# Reading a minibinder's interface with PadR

## The starting design

The target is PadR, a PadR family transcriptional regulator from Actinomycetes.

Target sequence: MDSDRRAQWLRGVLAPCVLALLARRESYGYELARELAAAGLGEIPGGTLYPLLLRLERDHLVESVWREGTTGPARKYYRATTAGRRALRELTADWEVFSRGVASILGKGQA

The 78-residue starting minibinder: MTKKEIYLKILKAAKKAVKKNPDLELKAGPDTDDPENLFLVIFDHKTHDEYILGDVTFLGIEVDSSNLKEVIEFIKKL

Predicted complex (target, then binder):
Amino acid sequence: MDSDRRAQWLRGVLAPCVLALLARRESYGYELARELAAAGLGEIPGGTLYPLLLRLERDHLVESVWREGTTGPARKYYRATTAGRRALRELTADWEVFSRGVASILGKGQA
Amino acid sequence: MTKKEIYLKILKAAKKAVKKNPDLELKAGPDTDDPENLFLVIFDHKTHDEYILGDVTFLGIEVDSSNLKEVIEFIKKL
Repeated sequence: MDSDRRAQWLRGVLAPCVLALLARRESYGYELARELAAAGLGEIPGGTLYPLLLRLERDHLVESVWREGTTGPARKYYRATTAGRRALRELTADWEVFSRGVASILGKGQA
Repeated sequence: MTKKEIYLKILKAAKKAVKKNPDLELKAGPDTDDPENLFLVIFDHKTHDEYILGDVTFLGIEVDSSNLKEVIEFIKKL
């Protein structure tokens, strides 16, 4: 896929995707980038991912969690808040309607 | 002191820190969606710690001329 096209399409959906990953388990930026790539969304630039995480935290959709190990320093993880999980449900429902509309139109061009 | 001046001073310290410590990786530049907004993250591959500067907030603390020196000293010790 053309990298410019991928970036264009991702701008509208990356926030729900990151929020969905954080709703499943706590994670941090480096790990999130790897999960997004594994899902086939390509390499997400740091200039896209880290500002997004900060915006989600500012908006109270995710929160910071500090993990302390017995032998290691604390790590900053993010997790979805109750408000974040509610927003994810709404975004998922909206996406289902929107994506079906797009698929319907594109299908007409093929028929 | 402007946001950009604060950012550039922190960036200078971060570049020096990564030269001294091979476990550190620096990512910095403009926000893809708002190019006037700058970001910086120092990732420690040994500890998996992430030290993020967004706008003028570093590790949850607003950075200004009164505490910039302390932030720079923290980065130098990484």

Nothing here is measured in a lab: structures and outcomes alike are computer predictions.

The binder presents two strands and nearby loops. Its Phe39, Val41 and Ile52 gather around the target's helical Tyr50, while its Phe43, His45 and His48 lie against the target's Tyr28 or Tyr30. Binder Glu50 hydrogen bonds to the target's Tyr50 and the backbone of Gly29 and Tyr30. Binder Asp31 and Asp33 form salt bridges with target Arg55, and binder Thr32 hydrogen bonds to target Gly47 and Thr48.

Every substitution is in the binder. Each mutant is built on and compared with the template, meaning the best design so far.

## The loops and strands facing the target

Is predicted binding better after Thr47 to Leu, or not? No, it is worse. In the template, this loop residue hydrogen bonds through its backbone to the target's Arg75. The mutant has no reliable placement on the target. Leucine could make the same backbone bond, so the contacts leave the drop unexplained.

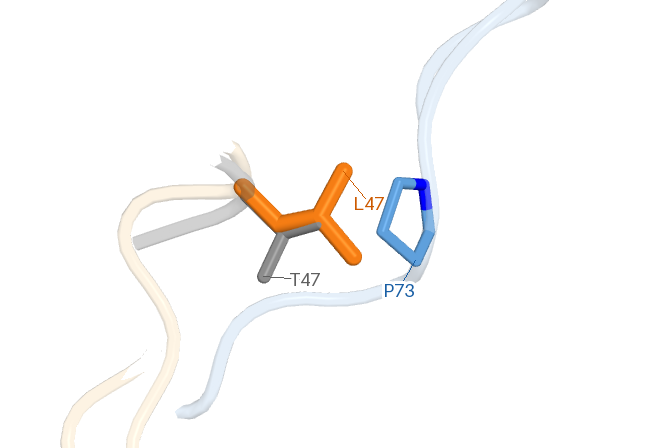
Thr47 to Leu, overlaid on the template's pose near target Pro73, with the old side chain gray, the new one orange and target residues blue. Dashes in these pictures mark polar contacts in a single prediction; only those that persist from model to model count as bonds in the text.

Would Asp33 to Glu, Phe43 to Gln, Asp44 to Asn and Asp55 to Glu make a stronger or weaker candidate? Far stronger, the prediction suggests. The binder shifts position. On strand 2, Gln43 trades phenylalanine's packing against target Tyr28 and Tyr30 for a hydrogen bond and packing with target Tyr50, a plausible use of its polar amide. Glu33 rests on target Arg55, giving up the salt bridges to it and Arg11. Asn44 still has no lasting contact, and Glu55 now grazes target Arg58.

Elsewhere, binder Asp34 gains a salt bridge with target Arg58, while binder Thr32 loses its hydrogen bonds. No single substitution can be credited, and all four enter the template.

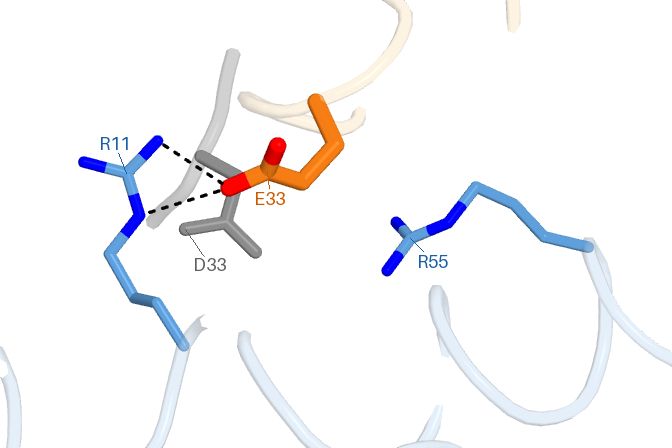
Asp33 to Glu, with target Arg11 and Arg55.

Does His48 to Tyr give a better, worse or equivalent binder? A worse one, as modelled. Both residues, on strand 3, pack against target Tyr30 and bond through their backbone to target Tyr28. Only histidine also hydrogen bonds to Tyr30, so its compact ring with polar nitrogens probably fits better. Binder Asp49 also loses its packing on target Thr70.

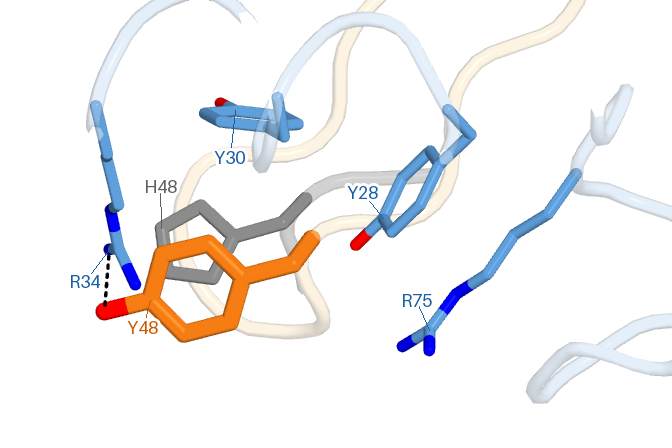
His48 to Tyr, with target Tyr28, Tyr30, Arg34 and Arg75.

What would you expect Phe39 to Trp, Asp49 to Asn and Leu59 to Arg to do to binding? Probably weaken it greatly. The pose moves. Trp39 adds target Gly46 and Tyr50 to phenylalanine's contacts with Gly47 and Pro51. Neutral Asn49 bonds to the target backbone at Ala74 and Lys76, but loses aspartate's salt bridge with Arg75 and bond to Thr70. Arg59 only brushes target Trp66 and Lys76, whereas leucine packs on Trp66 and Pro73. The lost charge pairing may matter, but it is not isolated.

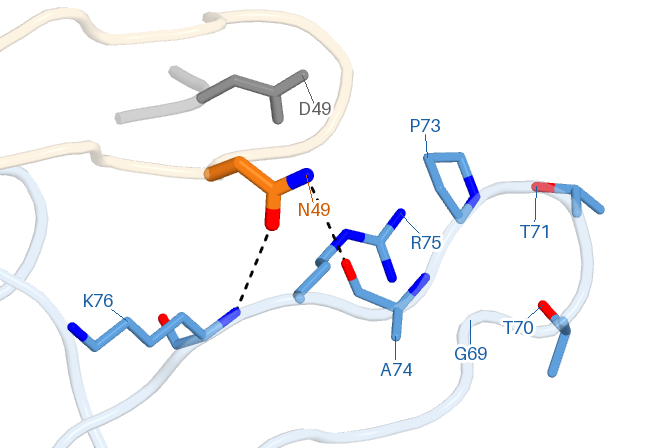
Asp49 to Asn, with the target stretch from Gly69 to Lys76.

## Strand 3 and its surroundings

What is the consequence of Lys27 to Pro, Asn37 to Tyr, Glu50 to Gly and Phe74 to Ala? Greatly reduced predicted binding, with no dependable pose. In the template, Glu50 lies among target Tyr28, Gly29, Tyr30 and Tyr50 and pairs backbones with Ala74. Glycine has no side chain to hydrogen bond there. Proline could also disturb strand 1, where Lys27 meets target Gly46, and alanine removes a helix residue's ring from target Thr71.

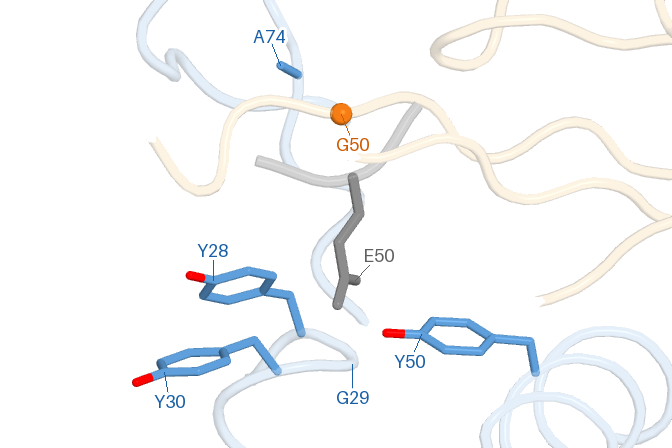
Glu50 to Gly, overlaid on the template's pose, with target Tyr28, Gly29, Tyr30, Tyr50 and Ala74.

Are Lys27 to Arg, Asn37 to Leu, Glu50 to Phe and Phe74 to His likely to harm binding? Yes, severely, by prediction, and the binder's position becomes uncertain. Phenylalanine supplies bulk at position 50 but cannot accept hydrogen bonds from the backbone of target Gly29 and Tyr30, as glutamate can. Asn37 only skims target Arg58 and seems a less likely culprit, though the effects cannot be separated.

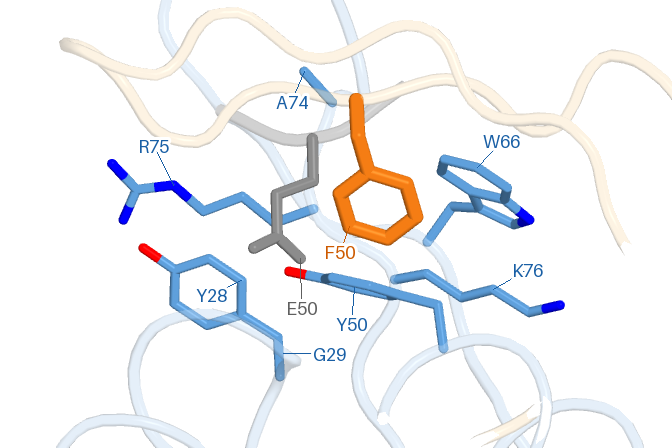
Glu50 to Phe, overlaid on the template's pose, with target residues including Tyr28, Gly29 and Tyr50.

Is binding expected to improve after Gln43 to Ala, Glu50 to Asp and Glu55 to Lys? No, it is much worse, and no convincing pose emerges. Aspartate keeps the charge but may be too short for glutamate's partners. Alanine cannot reproduce Gln43's hydrogen bond to target Tyr50, and Lys55 brings positive charge to a position beside target Arg58. Any of these could contribute.

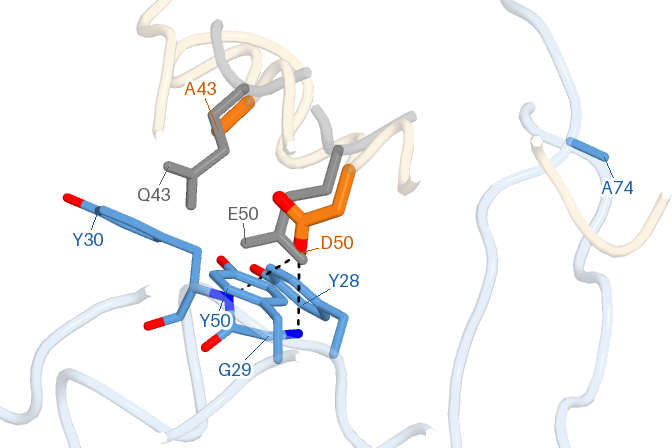
Glu50 to Asp and Gln43 to Ala, with target Tyr28, Gly29, Tyr30, Tyr50 and Ala74.

Would Phe39 to Trp alone be a stronger or weaker candidate? Much weaker, it seems from the prediction. The template's phenylalanine sits on Gly47 and Pro51 of the target helix, whereas the mutant cannot be placed reliably. The larger ring may be hard to accommodate on this template, but there are no dependable new contacts to confirm that.

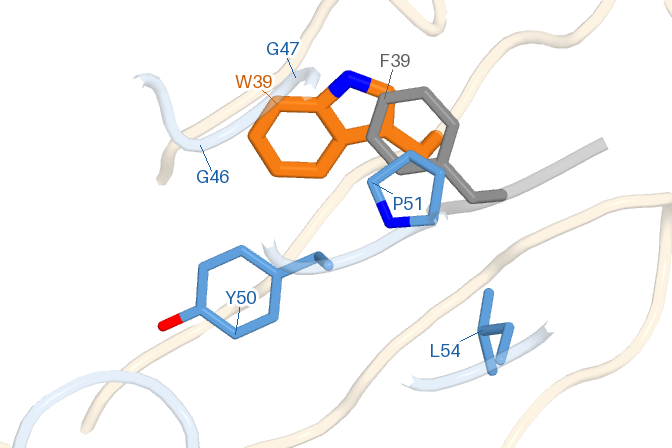
Phe39 to Trp, with target Gly46, Gly47, Tyr50, Pro51 and Leu54.

How do Asn37 to Val, Asp49 to Arg and Leu78 to Gln rate: better, worse or equivalent? A far worse binder is predicted, without a settled pose. Asn37 and Leu78 make only glancing contacts in the template, but Asp49 lies along the target's Gly69 and Thr70 and pairs with its Arg75. Reversing that charge could turn attraction into repulsion.

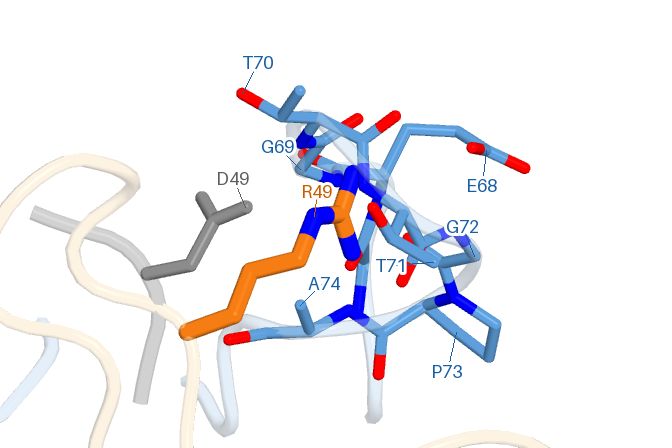
Asp49 to Arg, overlaid on the template's pose, with target Arg67 through Ala74.

What should Thr47 to Ser, Tyr51 to Gly, Ile52 to Arg and Leu59 to Arg do to binding strength? Probably weaken it sharply, and the modelled placement is unreliable. In the template, Thr47 packs on target Thr70, Tyr51 on target Ala74, Ile52 on target Tyr50 and Lys76, and Leu59 on target Trp66 and Pro73. Glycine may loosen strand 3, and Arg52 would put positive charge near that lysine. The blame cannot be divided.

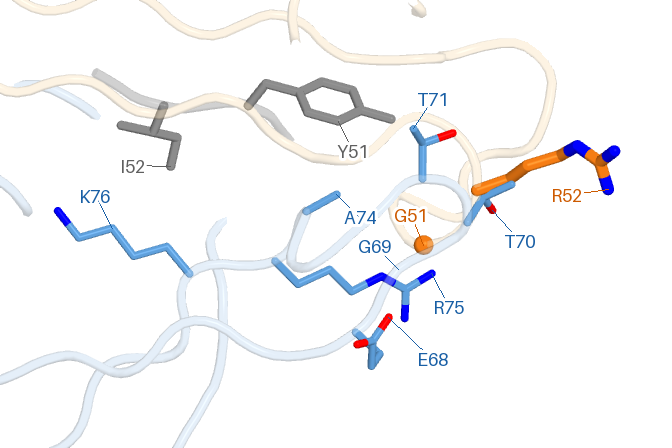
Ile52 to Arg and Tyr51 to Gly, overlaid on the template's pose, with target residues including Ala74, Arg75 and Lys76.

What follows from Asn37 to Lys, Glu50 to Ile, Leu59 to Tyr and Leu78 to Tyr? Heavily reduced binding is computed, and the docking is uncertain. Isoleucine suits a strand but cannot replace Glu50's side-chain hydrogen bonds. The tyrosines also add bulk where the leucines meet the target's Trp66, Pro73 and Thr71, so position 50 is only one suspect.

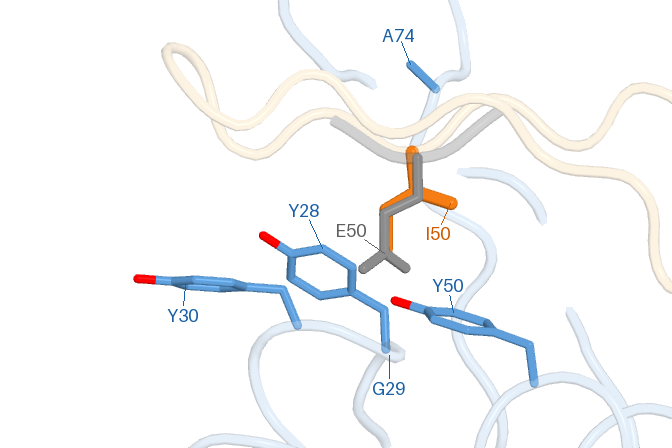
Glu50 to Ile, overlaid on the template's pose, with target Tyr28, Gly29, Tyr30, Tyr50 and Ala74.

Are Glu33 to Arg, Phe39 to Leu, His48 to Lys and Phe74 to His likely to be harmful? Yes, very harmful in the prediction, which finds no trustworthy pose. Glu33 rests against target Arg55, which might repel an arginine. The mutant also gives up the aromatic ring on target Gly47 and Pro51 and the histidine bonded to target Tyr30.

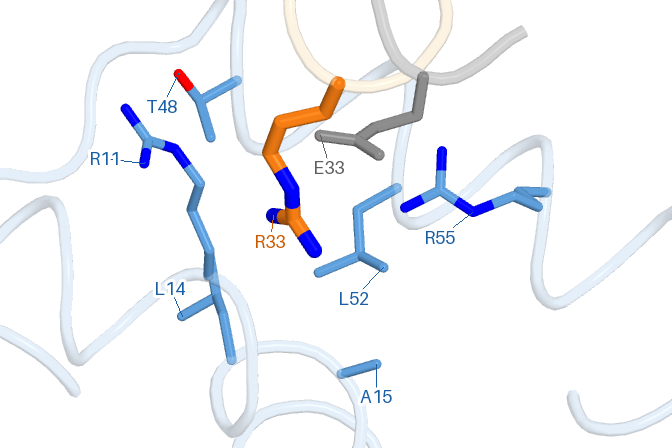
Glu33 to Arg, with target residues including Arg11, Thr48 and Arg55.

## The loops near the target's Trp66 and Leu54

Is predicted binding better after Val56 to Gly, Thr57 to Gly and Leu59 to Arg? Better, yes. Positions 56 and 57 previously make no lasting contact, and the glycines lightly touch target Trp66. Arg59 keeps leucine's packing on target Trp66 and Pro73 and adds hydrogen bonds to the backbone of Thr71 and Pro73. Binder Glu55 gains a backbone bond to target Lys76.

Arg59 also appears in two much weaker mutants above, with different companions. Here the flexible glycines may help it settle, though that is an inference. All three substitutions join the template.

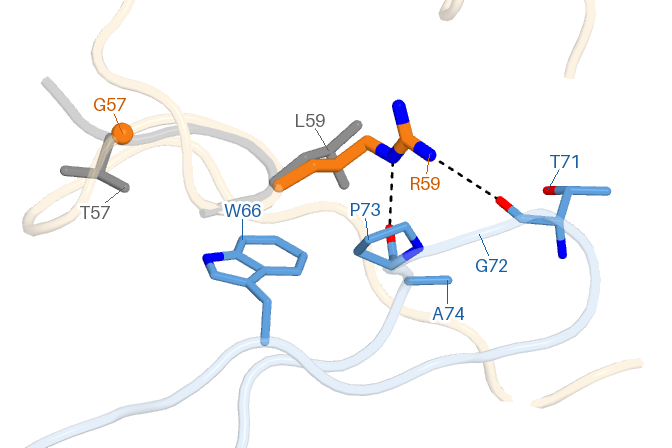
Leu59 to Arg and Thr57 to Gly, with target Trp66 and Thr71 through Ala74.

Would Gln43 to Ala, Leu53 to Pro and Arg59 to Trp make a stronger or weaker candidate? Far weaker, it seems, with no clear computed pose. The side chains that hydrogen bond to target Tyr50 and to the backbone of Thr71 and Pro73 are both replaced. Leu53 only grazes target Leu54, but proline lacks a backbone NH and could distort strand 3.

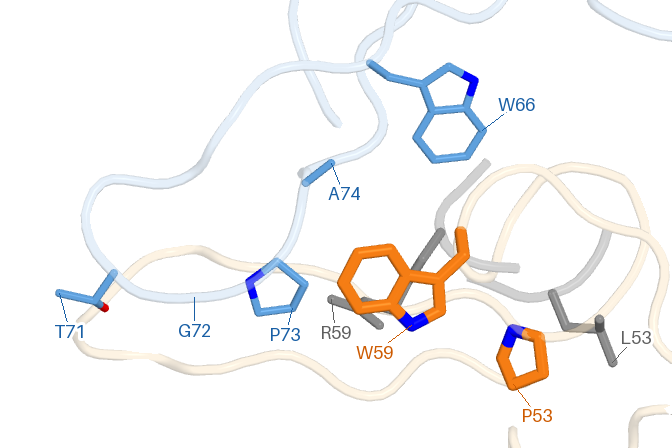
Arg59 to Trp and Leu53 to Pro, with target Trp66 and Thr71 through Ala74.

On the present template, is Phe39 to Trp better, worse or equivalent? It is a better predicted binder. Tryptophan retains the contacts with target Gly47 and Pro51 and extends over Tyr50 and Leu54. Binder Ile52 and Glu55 also pack on target Leu54, and binder Asn37 bonds to the backbone of target Pro51, although binder Lys27 leaves target Gly46.

The same substitution is strongly unfavorable on the previous template, which differs only at positions 56, 57 and 59. That loop apparently determines whether the broader ring helps. Trp39 is carried forward.

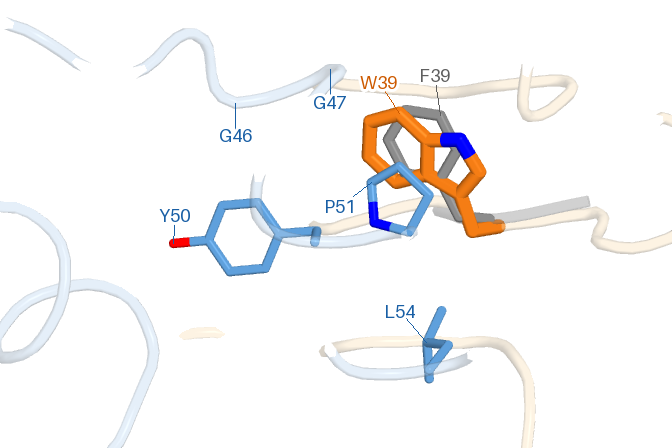
Phe39 to Trp, with target Gly46, Gly47, Tyr50, Pro51 and Leu54.

What would you expect from Arg59 to Phe? Probably much weaker binding. Phenylalanine still packs on target Trp66 and reaches Lys76, but loses the hydrogen bond to Pro73's backbone. The binder shifts, its Trp39 leaving target Leu54 and its Asp34 losing the salt bridge with target Arg58. On this template, packing alone seems unable to replace arginine's polar anchor.

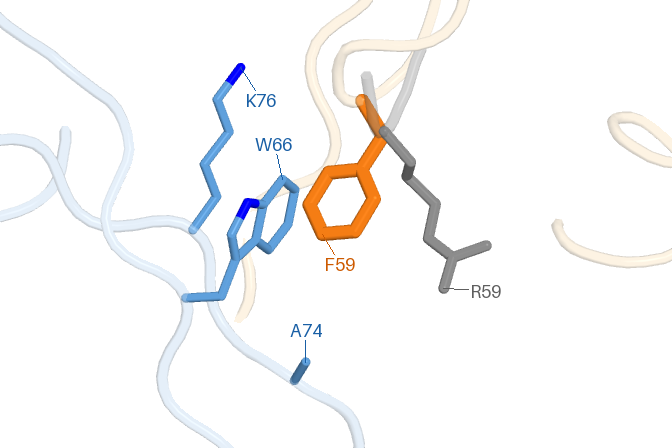
Arg59 to Phe, with the template overlaid on the mutant's pose, beside target Trp66, Ala74 and Lys76.

What is the consequence of His48 to Gly, Leu53 to Lys and Arg59 to Ala? Sharply reduced predicted binding, with no secure placement. Glycine removes the ring that meets target Tyr30, and alanine is too short to replace arginine at target Trp66 and Pro73. Both losses agree with the single substitutions at these positions, while Lys53's share is unknown.

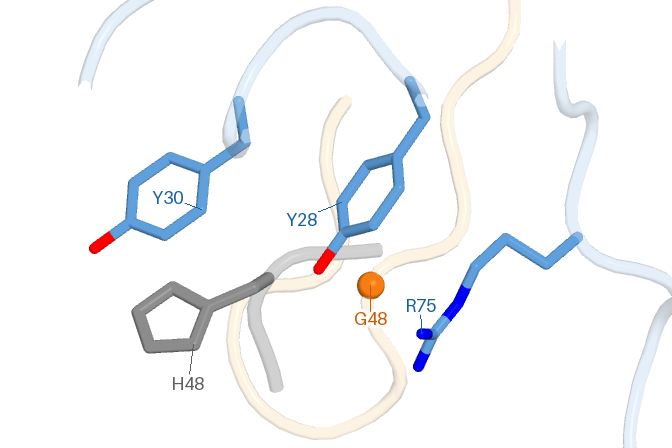
His48 to Gly, with target Tyr28, Tyr30 and Arg75.

Are Asp49 to Leu, Glu50 to Leu, Leu53 to Ala and Arg59 to Lys likely to harm binding? Yes, great harm is predicted, and the pose is unresolved. The leucines can reproduce neither Asp49's salt bridge with target Arg75 nor Glu50's side-chain hydrogen bonds. Lysine preserves the charge at position 59, but this mutant cannot show whether that would suffice.

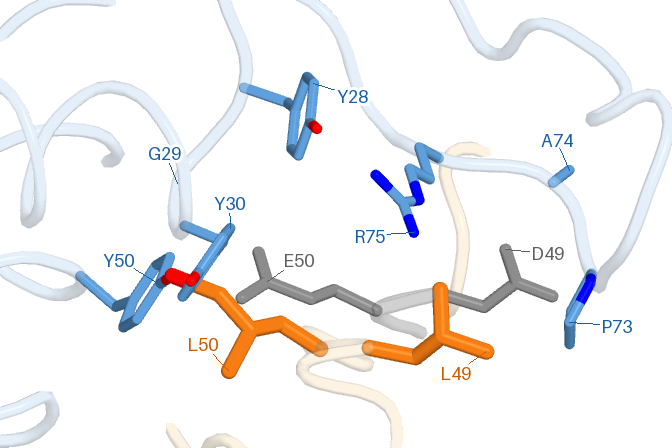
Glu50 to Leu and Asp49 to Leu, with target residues including Tyr30, Tyr50, Ala74 and Arg75.

## What this target wants

The best design overall is the template carrying Glu33, Trp39, Gln43, Asn44, Glu55, Gly56, Gly57 and Arg59. It is predicted to bind far better than the start, with a confidently modelled interface.

Its sequence: MTKKEIYLKILKAAKKAVKKNPDLELKAGPDTEDPENLWLVIQNHKTHDEYILGEGGFRGIEVDSSNLKEVIEFIKKL

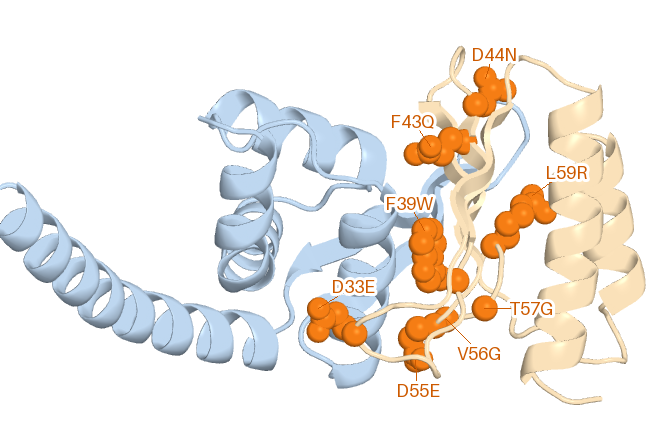
The final complex, with the target pale blue, the binder pale orange and side chains that differ from the start as orange spheres.

The predictions favor a polar strand 3 on the binder: His48 against target Tyr30, Asp49 paired with target Arg75, and Glu50 bonded to target Gly29, Tyr30 and Tyr50. Every mutant altering position 49 or 50 fares much worse, though always with other substitutions present.

Along the target helix, they favor a broad ring at binder position 39, supported by nonpolar Val41 and Ile52 and a hydrogen-bonding Gln43 at target Tyr50. Tryptophan helps at 39 only with Gly56, Gly57 and Arg59 in place, the arginine packing on target Trp66 and bonding to Pro73's backbone. Acidic residues at binder positions 31, 33, 34 and 55 face the target's Arg55 and Arg58.

The predictions argue against leucine at binder position 47, tyrosine at 48 and phenylalanine at 59, and less directly against losing the acids at 49 and 50 or placing positive charge near the target's arginines. They favor retesting a substitution whenever the template changes, since the same side chain can hurt in one setting and help in another.